Researcher: The target is a DUF3012 domain-containing protein from Crocinitomicaceae.

Target sequence: MKKVILIAAVSMLALASCKKDYTCECTIDSEVYTYELKDVKKSDAKDACDAVGASWILAGGSCDFN

Starting antibody Fv, numbered sequentially along each chain: VH: EVQLVESGGGLVQPGGSLRLSCEASEITLSDYNLNWVRQAPGKGLEWVSIINVDGLTSYADSVKGRFTISRDNSKNTMYLQMNSLRAEDTAVYYCARYRGRVGFDFWGQGTLVTVSS VL: QSVLTQPPSVSAAPGQKVTISCSGSSSNSGLIFVSWYQQLPGTAPKLLIYDTKRYSSGIPDRFSGSKSGTSATLGITGLQTGDEADYYCGTFDFVNPRTVFGGGTKLTVL

The two are predicted to dock like this:
């Protein structure tokens, strides 16, 4: 089962020429939740996914950056 | 039946210390995320601390540096070491099991900590 | 400023229905997980609802939950005097890892 979580874009400012959409897929109890990281630099998106991933690990889940 | 039983509460002066215990029966505590949640008299629920299955911990800002959560798997018991106690730490302390996306599905009956001169 | 806002109290007569709202205040987080707890006077909290589902068949079907965006609602129909309790919503904050509870809602059945 997959639930898409619509979360506001990462609050960091992004420059248009380096920006794309990325996803951070987090899983707990066999359910998948997706953070959509819209119109941001890859490095900022990965940093956000790593940070939220640490929180998901504490809660018993995990996250994968795509 | 699964039971979580807290103990170790009592009356303590400001600046003092207490250690709370939470002993489980019919579940193995090391399989679950374990938490302390407190409730000051007449007030709402306040999360205090978590220890997850991997031993990772997190604390509420109000208790960081003063409280330490731990677990002894051989005794199937979770602990909360509370140092430098303040009047605002006065509360009933519950231990509770957190499950994934479900939340706190088992709670102990609580142990009262009173911090007063 | 991540808080969960609940009305401080609600009341209704036996047999009626009430809803209790729970609103997140953070602009960058929804209620990814939401759960509802009943605390009868003098007792520990008890899990009623996780997300939109009753925790177990032991929870009367008069209790229901819904969730939309940053808001969640606990519904109770066919109110009974035994439903007088404090009700809390809770969620996990994945940005600042911690559990957050609402301030609680006291239900009075008149």
């Amino acid at each position: 089962m997959k639930k898409v979580i619509l979360i506001a874009a990462v609050s960091m400012l992004a420059l248009a020429s380096c920006k794309k959409d990325y996803t951070c897929e987090c899983t707990i109890d066999s359910e998948v939740y997706t953070y959509e990281l819209k119109d941001v630099k890859k490095s900022d998106a990965k940093d956000a996914c790593d940070a939220v991933g640490a929180s998901w690990i504490l809660a018993g889940g995990s996250c994968d950056f795509n | 039946e699964v039971q979580l039983v807290e103990s170790g509460g009592g009356l303590v002066q400001p600046g003092g210390s207490l250690r709370l215990s939470c002993e489980a029966s019919e579940i193995t505590l090391s399989d679950y995320n374990l938490n302390w949640v407190r409730q000051a008299p007449g007030k709402g629920l306040e999360w205090v601390s978590i220890i997850n299955v991997d031993g990772l911990t997190s604390y509420a800002d109000s208790v960081k540096g003063r409280f330490t959560i731990s677990r002894d798997n051989s005794k199937n018991t979770m602990y909360l070491q509370m140092n430098s106690l303040r009047a605002e730490d006065t509360a009933v302390y519950y231990c509770a099991r957190y499950r994934g996306r479900v939340g706190f599905d088992f709670w102990g009956q609580g142990t009262l900590v009173t911090v007063s001169s | 400023q991540s808080v969960l806002t609940q009305p401080p109290s609600v009341s209704a007569a036996p047999g009626q229905k009430v809803t209790i709202s729970c609103s997140g205040s953070s602009s960058n987080s929804g209620l990814i997980f939401v759960s509802w707890y009943q605390q009868l006077p003098g007792t520990a909290p008890k899990l009623l609802i996780y997300d939109t589902k009753r925790y177990s068949s032991g929870i009367p079907d008069r209790f229901s939950g819904s969730k939309s965006g940053t808001s969640a609602t606990l519904g109770i129909t066919g109110l009974q005097t035994g439903d007088e309790a404090d009700y809390y919503c809770g969620t996990f904050d994945f940005v600042n890892p911690r559990t957050v509870f609402g301030g609680g809602t006291k239900l009075t059945v008149l």

Modeller: Every structure and outcome here is predicted, and none is measured.

Researcher: Tell me whether heavy-chain I50P with light-chain F92L leaves binding better or worse than in the starting design.

Modeller: Worse, by prediction. Ile50 in CDR-H2 rests against target Leu58, and Phe92 in CDR-L3 against target Ala59, both on a helix. The variant has no reliable placement, and either change could be responsible. The starting design remains the parent.

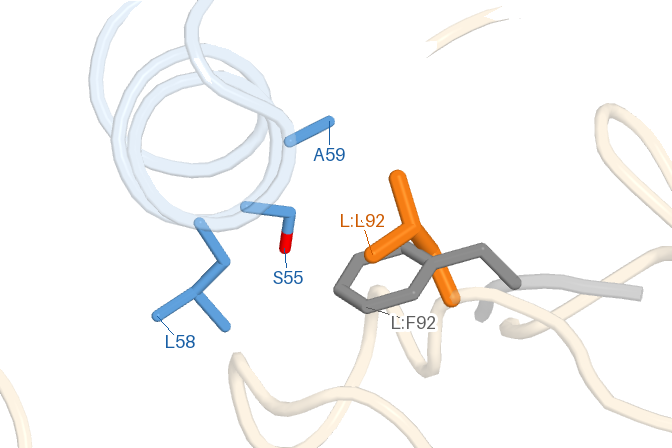
Light-chain F92L near target Ser55, Leu58 and Ala59, with the old side chain gray, the new one orange and target residues blue. Dashes in these pictures mark polar contacts in a single prediction; the discussion ignores those that don't recur across predictions.

Researcher: What happens to binding with heavy-chain Y98F?

Modeller: It likely goes up. Tyr98 in CDR-H3 makes no consistent contact, whereas phenylalanine meets target Ala59. Dropping the hydroxyl probably suits that nonpolar methyl group, outweighing the loss of heavy-chain Arg101's backbone hydrogen bond to target Asp29. This becomes the parent.

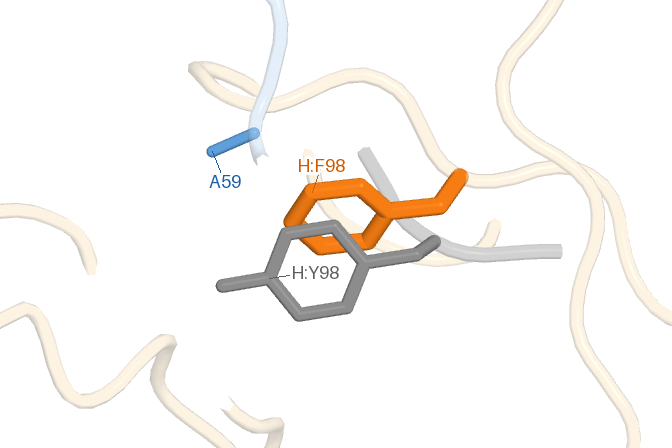
Heavy-chain Y98F beside target Ala59.

Researcher: Should heavy-chain F98M with light-chain F92V bind worse than the parent?

Modeller: Yes, far worse in the prediction. Both rings touch target Ala59 in the parent, and without them no dependable complex emerges. Flexible methionine and short valine may enclose the alanine poorly, though their effects cannot be separated.

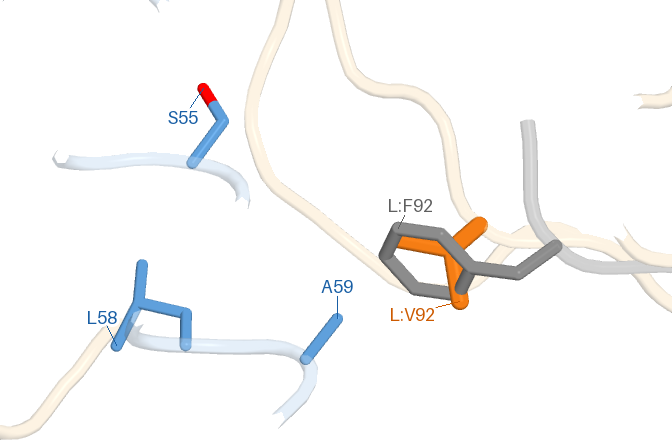
Light-chain F92V near target Ser55, Leu58 and Ala59.

Researcher: Is light-chain F92H alone harmful or helpful?

Modeller: It is predicted to be very harmful. The binding position becomes uncertain, so histidine's contacts are unknown. Its ring is smaller and more polar, which suggests that target Ala59 favors a broad hydrophobic face here.

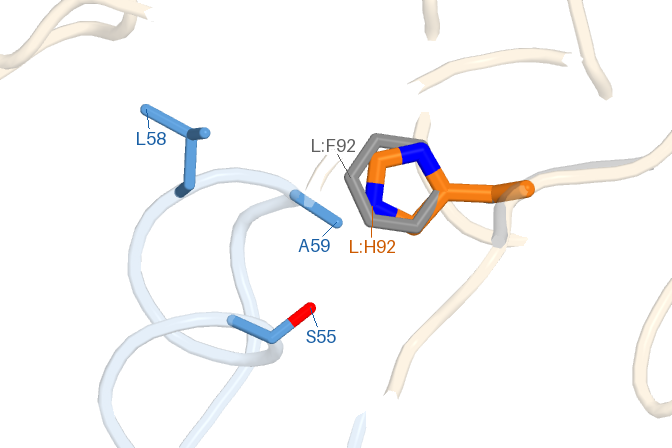
Light-chain F92H near target Ser55, Leu58 and Ala59.

Researcher: Does the antibody bind better with heavy-chain L56I and light-chain F94W?

Modeller: No, it is expected to bind far worse, with no trustworthy arrangement. Leu56 in CDR-H2 only grazes target Ile57 and Leu58. Phe94 in CDR-L3 contacts target Ile28, Ser55, Trp56 and Ala59, and its backbone hydrogen-bonds to Ser55. Tryptophan may not fit there, but the pairing leaves that unproven.

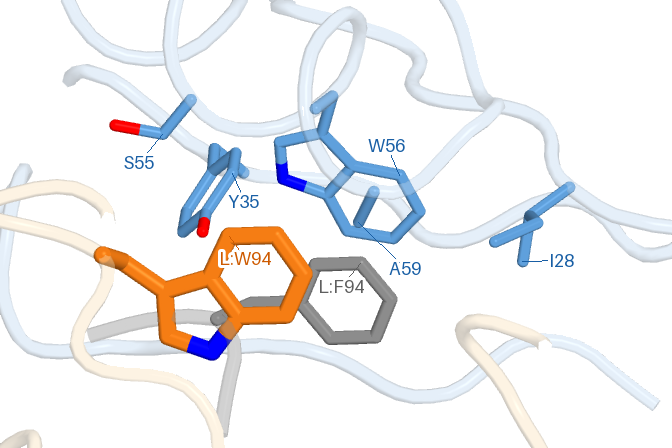
Light-chain F94W among target Ile28, Ser55, Trp56 and Ala59.

Researcher: What's the verdict on light-chain F94H?

Modeller: Unfavorable: much weaker predicted binding, and no clear placement. Phe94 bridges the target's helix and Ile28 on a strand. That largely nonpolar site appears to need phenylalanine's particular shape and hydrophobicity, which histidine lacks.

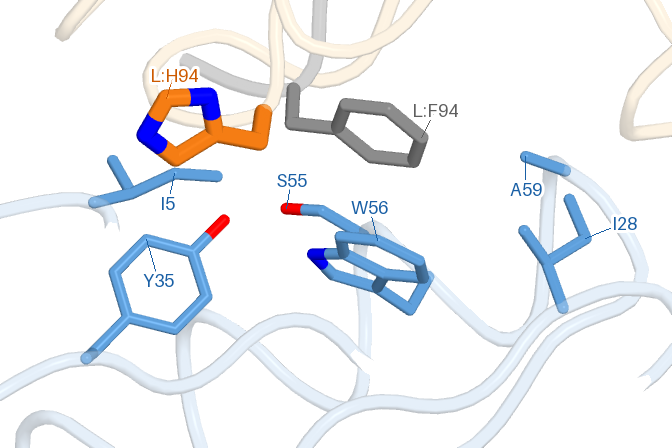
Light-chain F94H among target Ile28, Ser55, Trp56 and Ala59.

Researcher: Tell me how heavy-chain N33Y compares with the parent.

Modeller: Its predicted binding is far worse. Asn33 in CDR-H1 hydrogen-bonds to the backbone of target Ala59, while the tyrosine variant cannot be positioned with confidence. So large a ring may crowd the end of the helix.

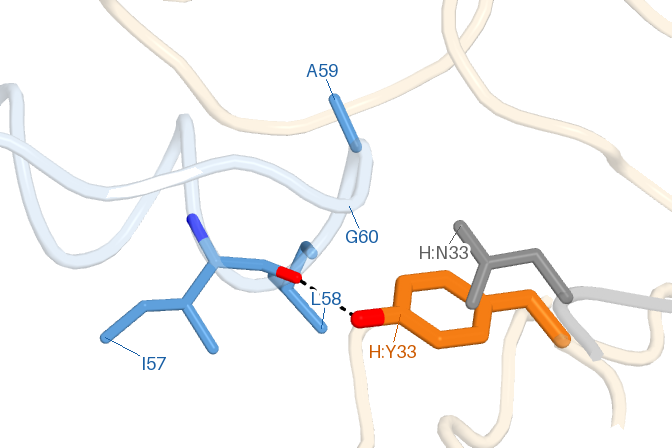
Heavy-chain N33Y near target Leu58, Ala59 and Gly60.

Researcher: What happens with light-chain I32F and V95I together?

Modeller: Binding likely goes down. Ile32 in CDR-L1 lies against target Tyr33 and Trp56, but phenylalanine holds no stable contact. Light-chain Leu31 takes over those partners, and light-chain Phe33 loses Trp56. In CDR-L3, position 95 goes from brushing target Ser55 to a backbone hydrogen bond with it. The disturbed CDR-L1 packing is the more plausible cost.

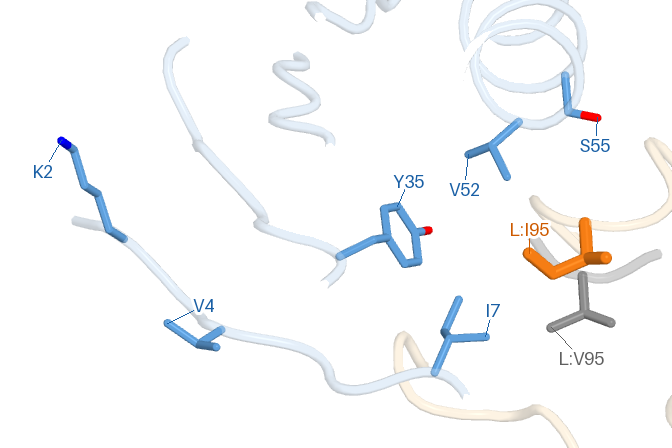
Light-chain V95I with target Tyr35, Val52 and Ser55.

Researcher: Should light-chain F33Y with P97A bind worse than the parent?

Modeller: No, it is predicted to bind better. In CDR-L1, the new tyrosine keeps phenylalanine's contact with target Trp56 but gives up Ile28. In CDR-L3, Pro97 sits against target Ser55 and Leu58, which alanine only skims. These contacts don't explain the gain, and neither change can be credited alone. Both enter the parent.

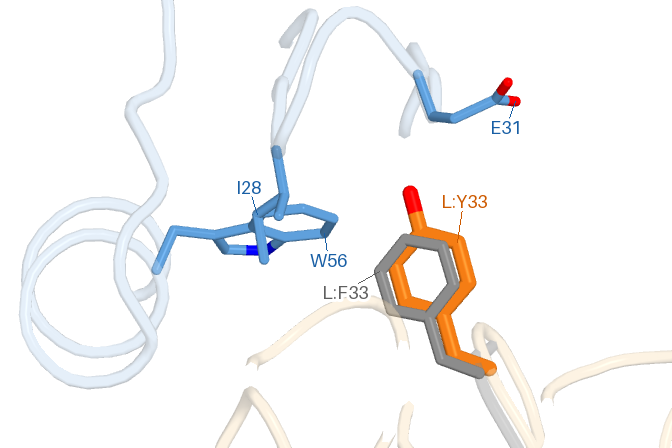
Light-chain F33Y with target Ile28, Glu31 and Trp56.

Researcher: Is heavy-chain S58M with light-chain F94R harmful or helpful?

Modeller: Very harmful, according to the prediction, which finds no convincing complex. Ser58 in CDR-H2 has only a glancing contact with target Leu58. Arginine would put a charge in Phe94's hydrophobic site among target Ile28, Trp56 and Ala59, making it the likelier cause.

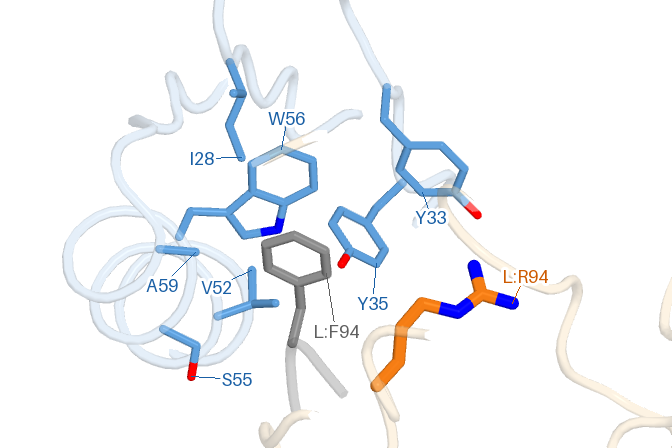
Light-chain F94R, laid onto the earlier design's pose, near target Ile28, Ser55, Trp56 and Ala59.

Researcher: Does the antibody bind better with heavy-chain N33I and light-chain V95I?

Modeller: Yes, predicted binding improves. Heavy-chain position 33 trades hydrogen bonds to the backbone of target Leu58 and Ala59 for nonpolar contact with Ala59. Heavy-chain Asn52 also loses its bond to the Leu58 backbone. Light-chain position 95 just brushes target Ser55 before and after. A compact hydrophobic neighbor may suit Ala59, although neither change is isolated. This is the new parent.

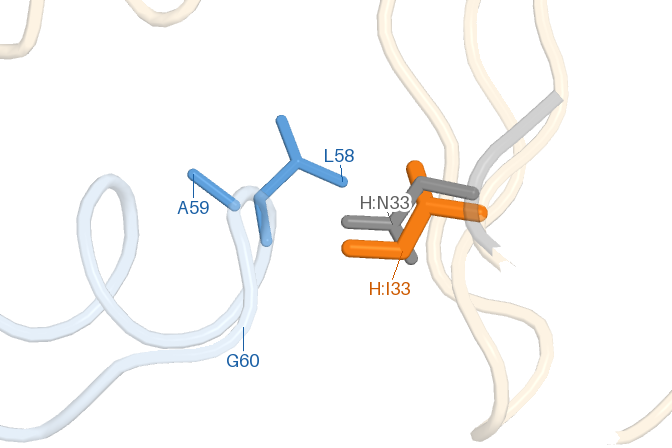
Heavy-chain N33I beside target Leu58, Ala59 and Gly60.

Researcher: What's the verdict on light-chain F94Q?

Modeller: Unfavorable: much weaker binding is expected. Glutamine retains the backbone hydrogen bond to target Ser55 and the contact with Trp56, but loses Ile28 and Ala59. The ring's nonpolar packing seems to supply something the hydrogen bond cannot.

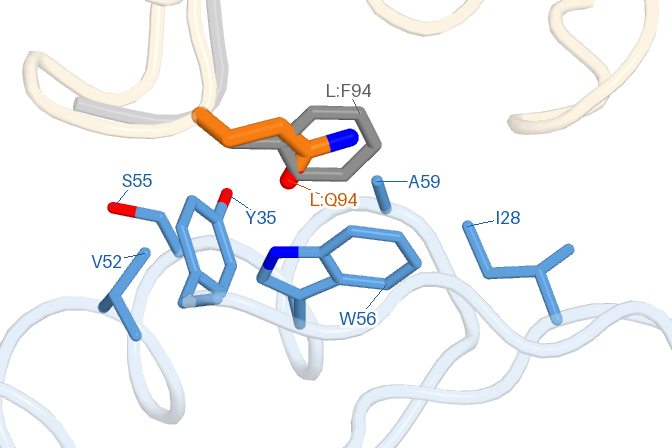
Light-chain F94Q among target Ile28, Ser55, Trp56 and Ala59.

Researcher: Tell me whether heavy-chain S58G leaves binding better or worse.

Modeller: Neither; predicted binding looks about equal. Serine and glycine both make only faint contact with target Leu58, so this side chain probably contributes little. The parent keeps serine.

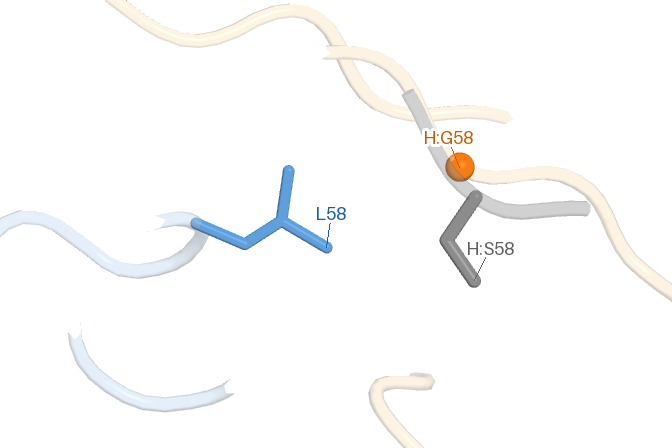
Heavy-chain S58G near target Leu58.

Researcher: What happens with heavy-chain N52G and light-chain F92I?

Modeller: Binding likely falls sharply, and the placement becomes unreliable. Asn52 in CDR-H2 hydrogen-bonds to the backbone of target Ile57 and leans against Leu58, but glycine has no side chain for either job. Isoleucine also removes Phe92's flat face from target Ala59. Either loss could matter.

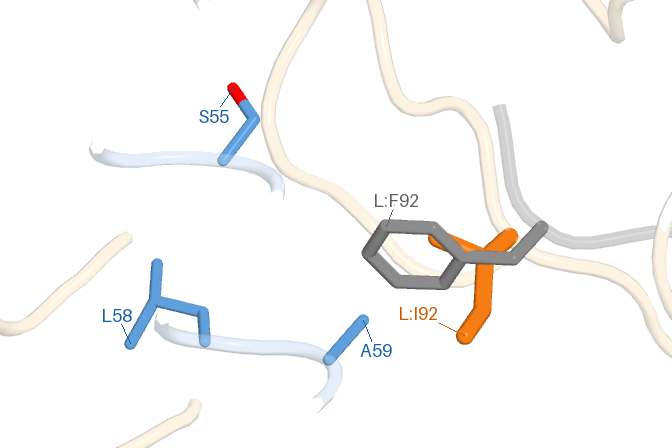
Light-chain F92I near target Ser55, Leu58 and Ala59.

Researcher: Should heavy-chain N52Y with light-chain I95P bind worse than the parent?

Modeller: Yes, far worse by prediction, with the complex left uncertain. Tyrosine may be too large to reproduce Asn52's bond to target Ile57. Ile95 hardly meets target Ser55, but proline could distort CDR-L3 right beside Phe94, so the cause stays open.

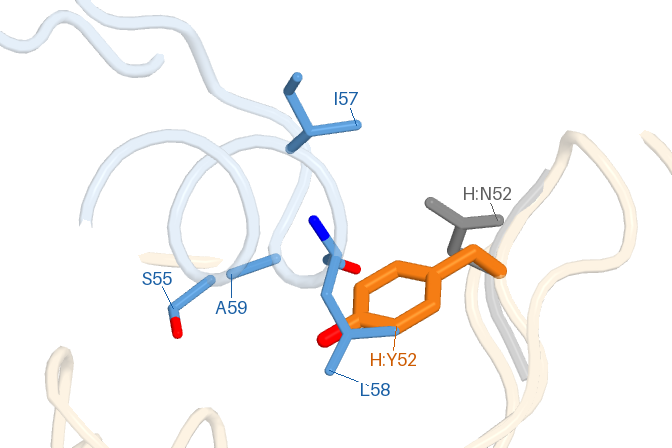
Heavy-chain N52Y, laid onto the earlier design's pose, near target Ile57, Leu58 and Ala59.

Researcher: Is heavy-chain I33H with light-chain N96W harmful or helpful?

Modeller: Harmful, in the prediction. Histidine keeps isoleucine's contact with target Ala59 and adds Gly60 in the following loop, while heavy-chain Asn52 regains its bond to the Leu58 backbone. Light-chain position 96, in CDR-L3, has no lasting contact either way. The added contacts don't explain the decline, and the parent stands.

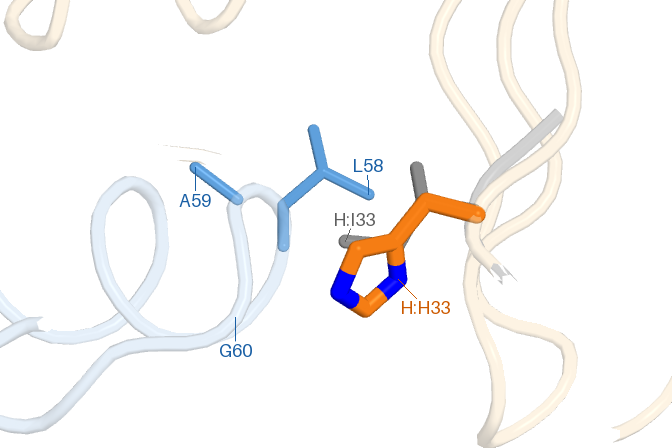
Heavy-chain I33H beside target Leu58, Ala59 and Gly60.

Researcher: Which design is best overall?

Modeller: The one carrying heavy-chain N33I and Y98F with light-chain F33Y, V95I and P97A. Its predicted binding is far better than the starting design's, and its interface is modelled with confidence.

Its sequence is: VH: EVQLVESGGGLVQPGGSLRLSCEASEITLSDYILNWVRQAPGKGLEWVSIINVDGLTSYADSVKGRFTISRDNSKNTMYLQMNSLRAEDTAVYYCARFRGRVGFDFWGQGTLVTVSS VL: QSVLTQPPSVSAAPGQKVTISCSGSSSNSGLIYVSWYQQLPGTAPKLLIYDTKRYSSGIPDRFSGSKSGTSATLGITGLQTGDEADYYCGTFDFINARTVFGGGTKLTVL

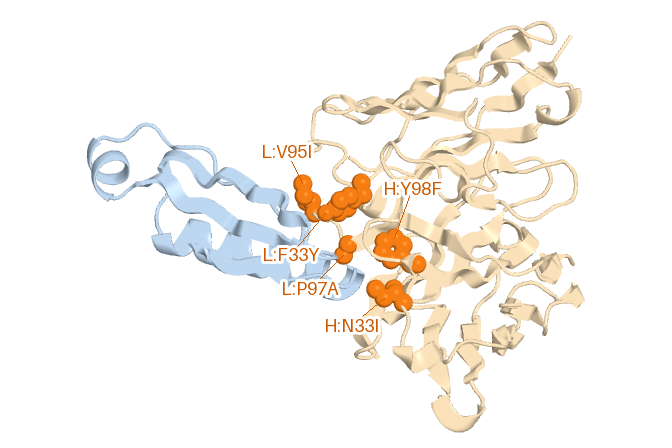
The whole final complex, with the target pale blue, the binder pale orange and side chains that differ from the start as orange spheres.

Researcher: What does this target want from a binder?

Modeller: The predictions favor hydrophobic side chains around the target's helix from Ser55 to Ala59. Ala59 is surrounded by heavy-chain Ile33 and Phe98 and light-chain Phe92 and Phe94, with Phe94 also reaching target Ile28 and Trp56. Light-chain Ile32 and Tyr33 cover Trp56, and heavy-chain Ile50 meets Leu58.

The favored design also keeps polar anchors: heavy-chain Asn52 bonds to the target's Ile57 backbone, light-chain Phe94's backbone bonds to Ser55, and heavy-chain Arg101 forms a salt bridge with Glu31, though Arg101 is never varied.

Above all, the predictions argue against replacing light-chain Phe92 or Phe94, since every design that does so fares worse. They also disfavor tyrosine at heavy-chain position 33. With less certainty, because the changes come in pairs, they discourage a ring at light-chain position 32 and the loss of heavy-chain Ile50, Asn52 or Phe98.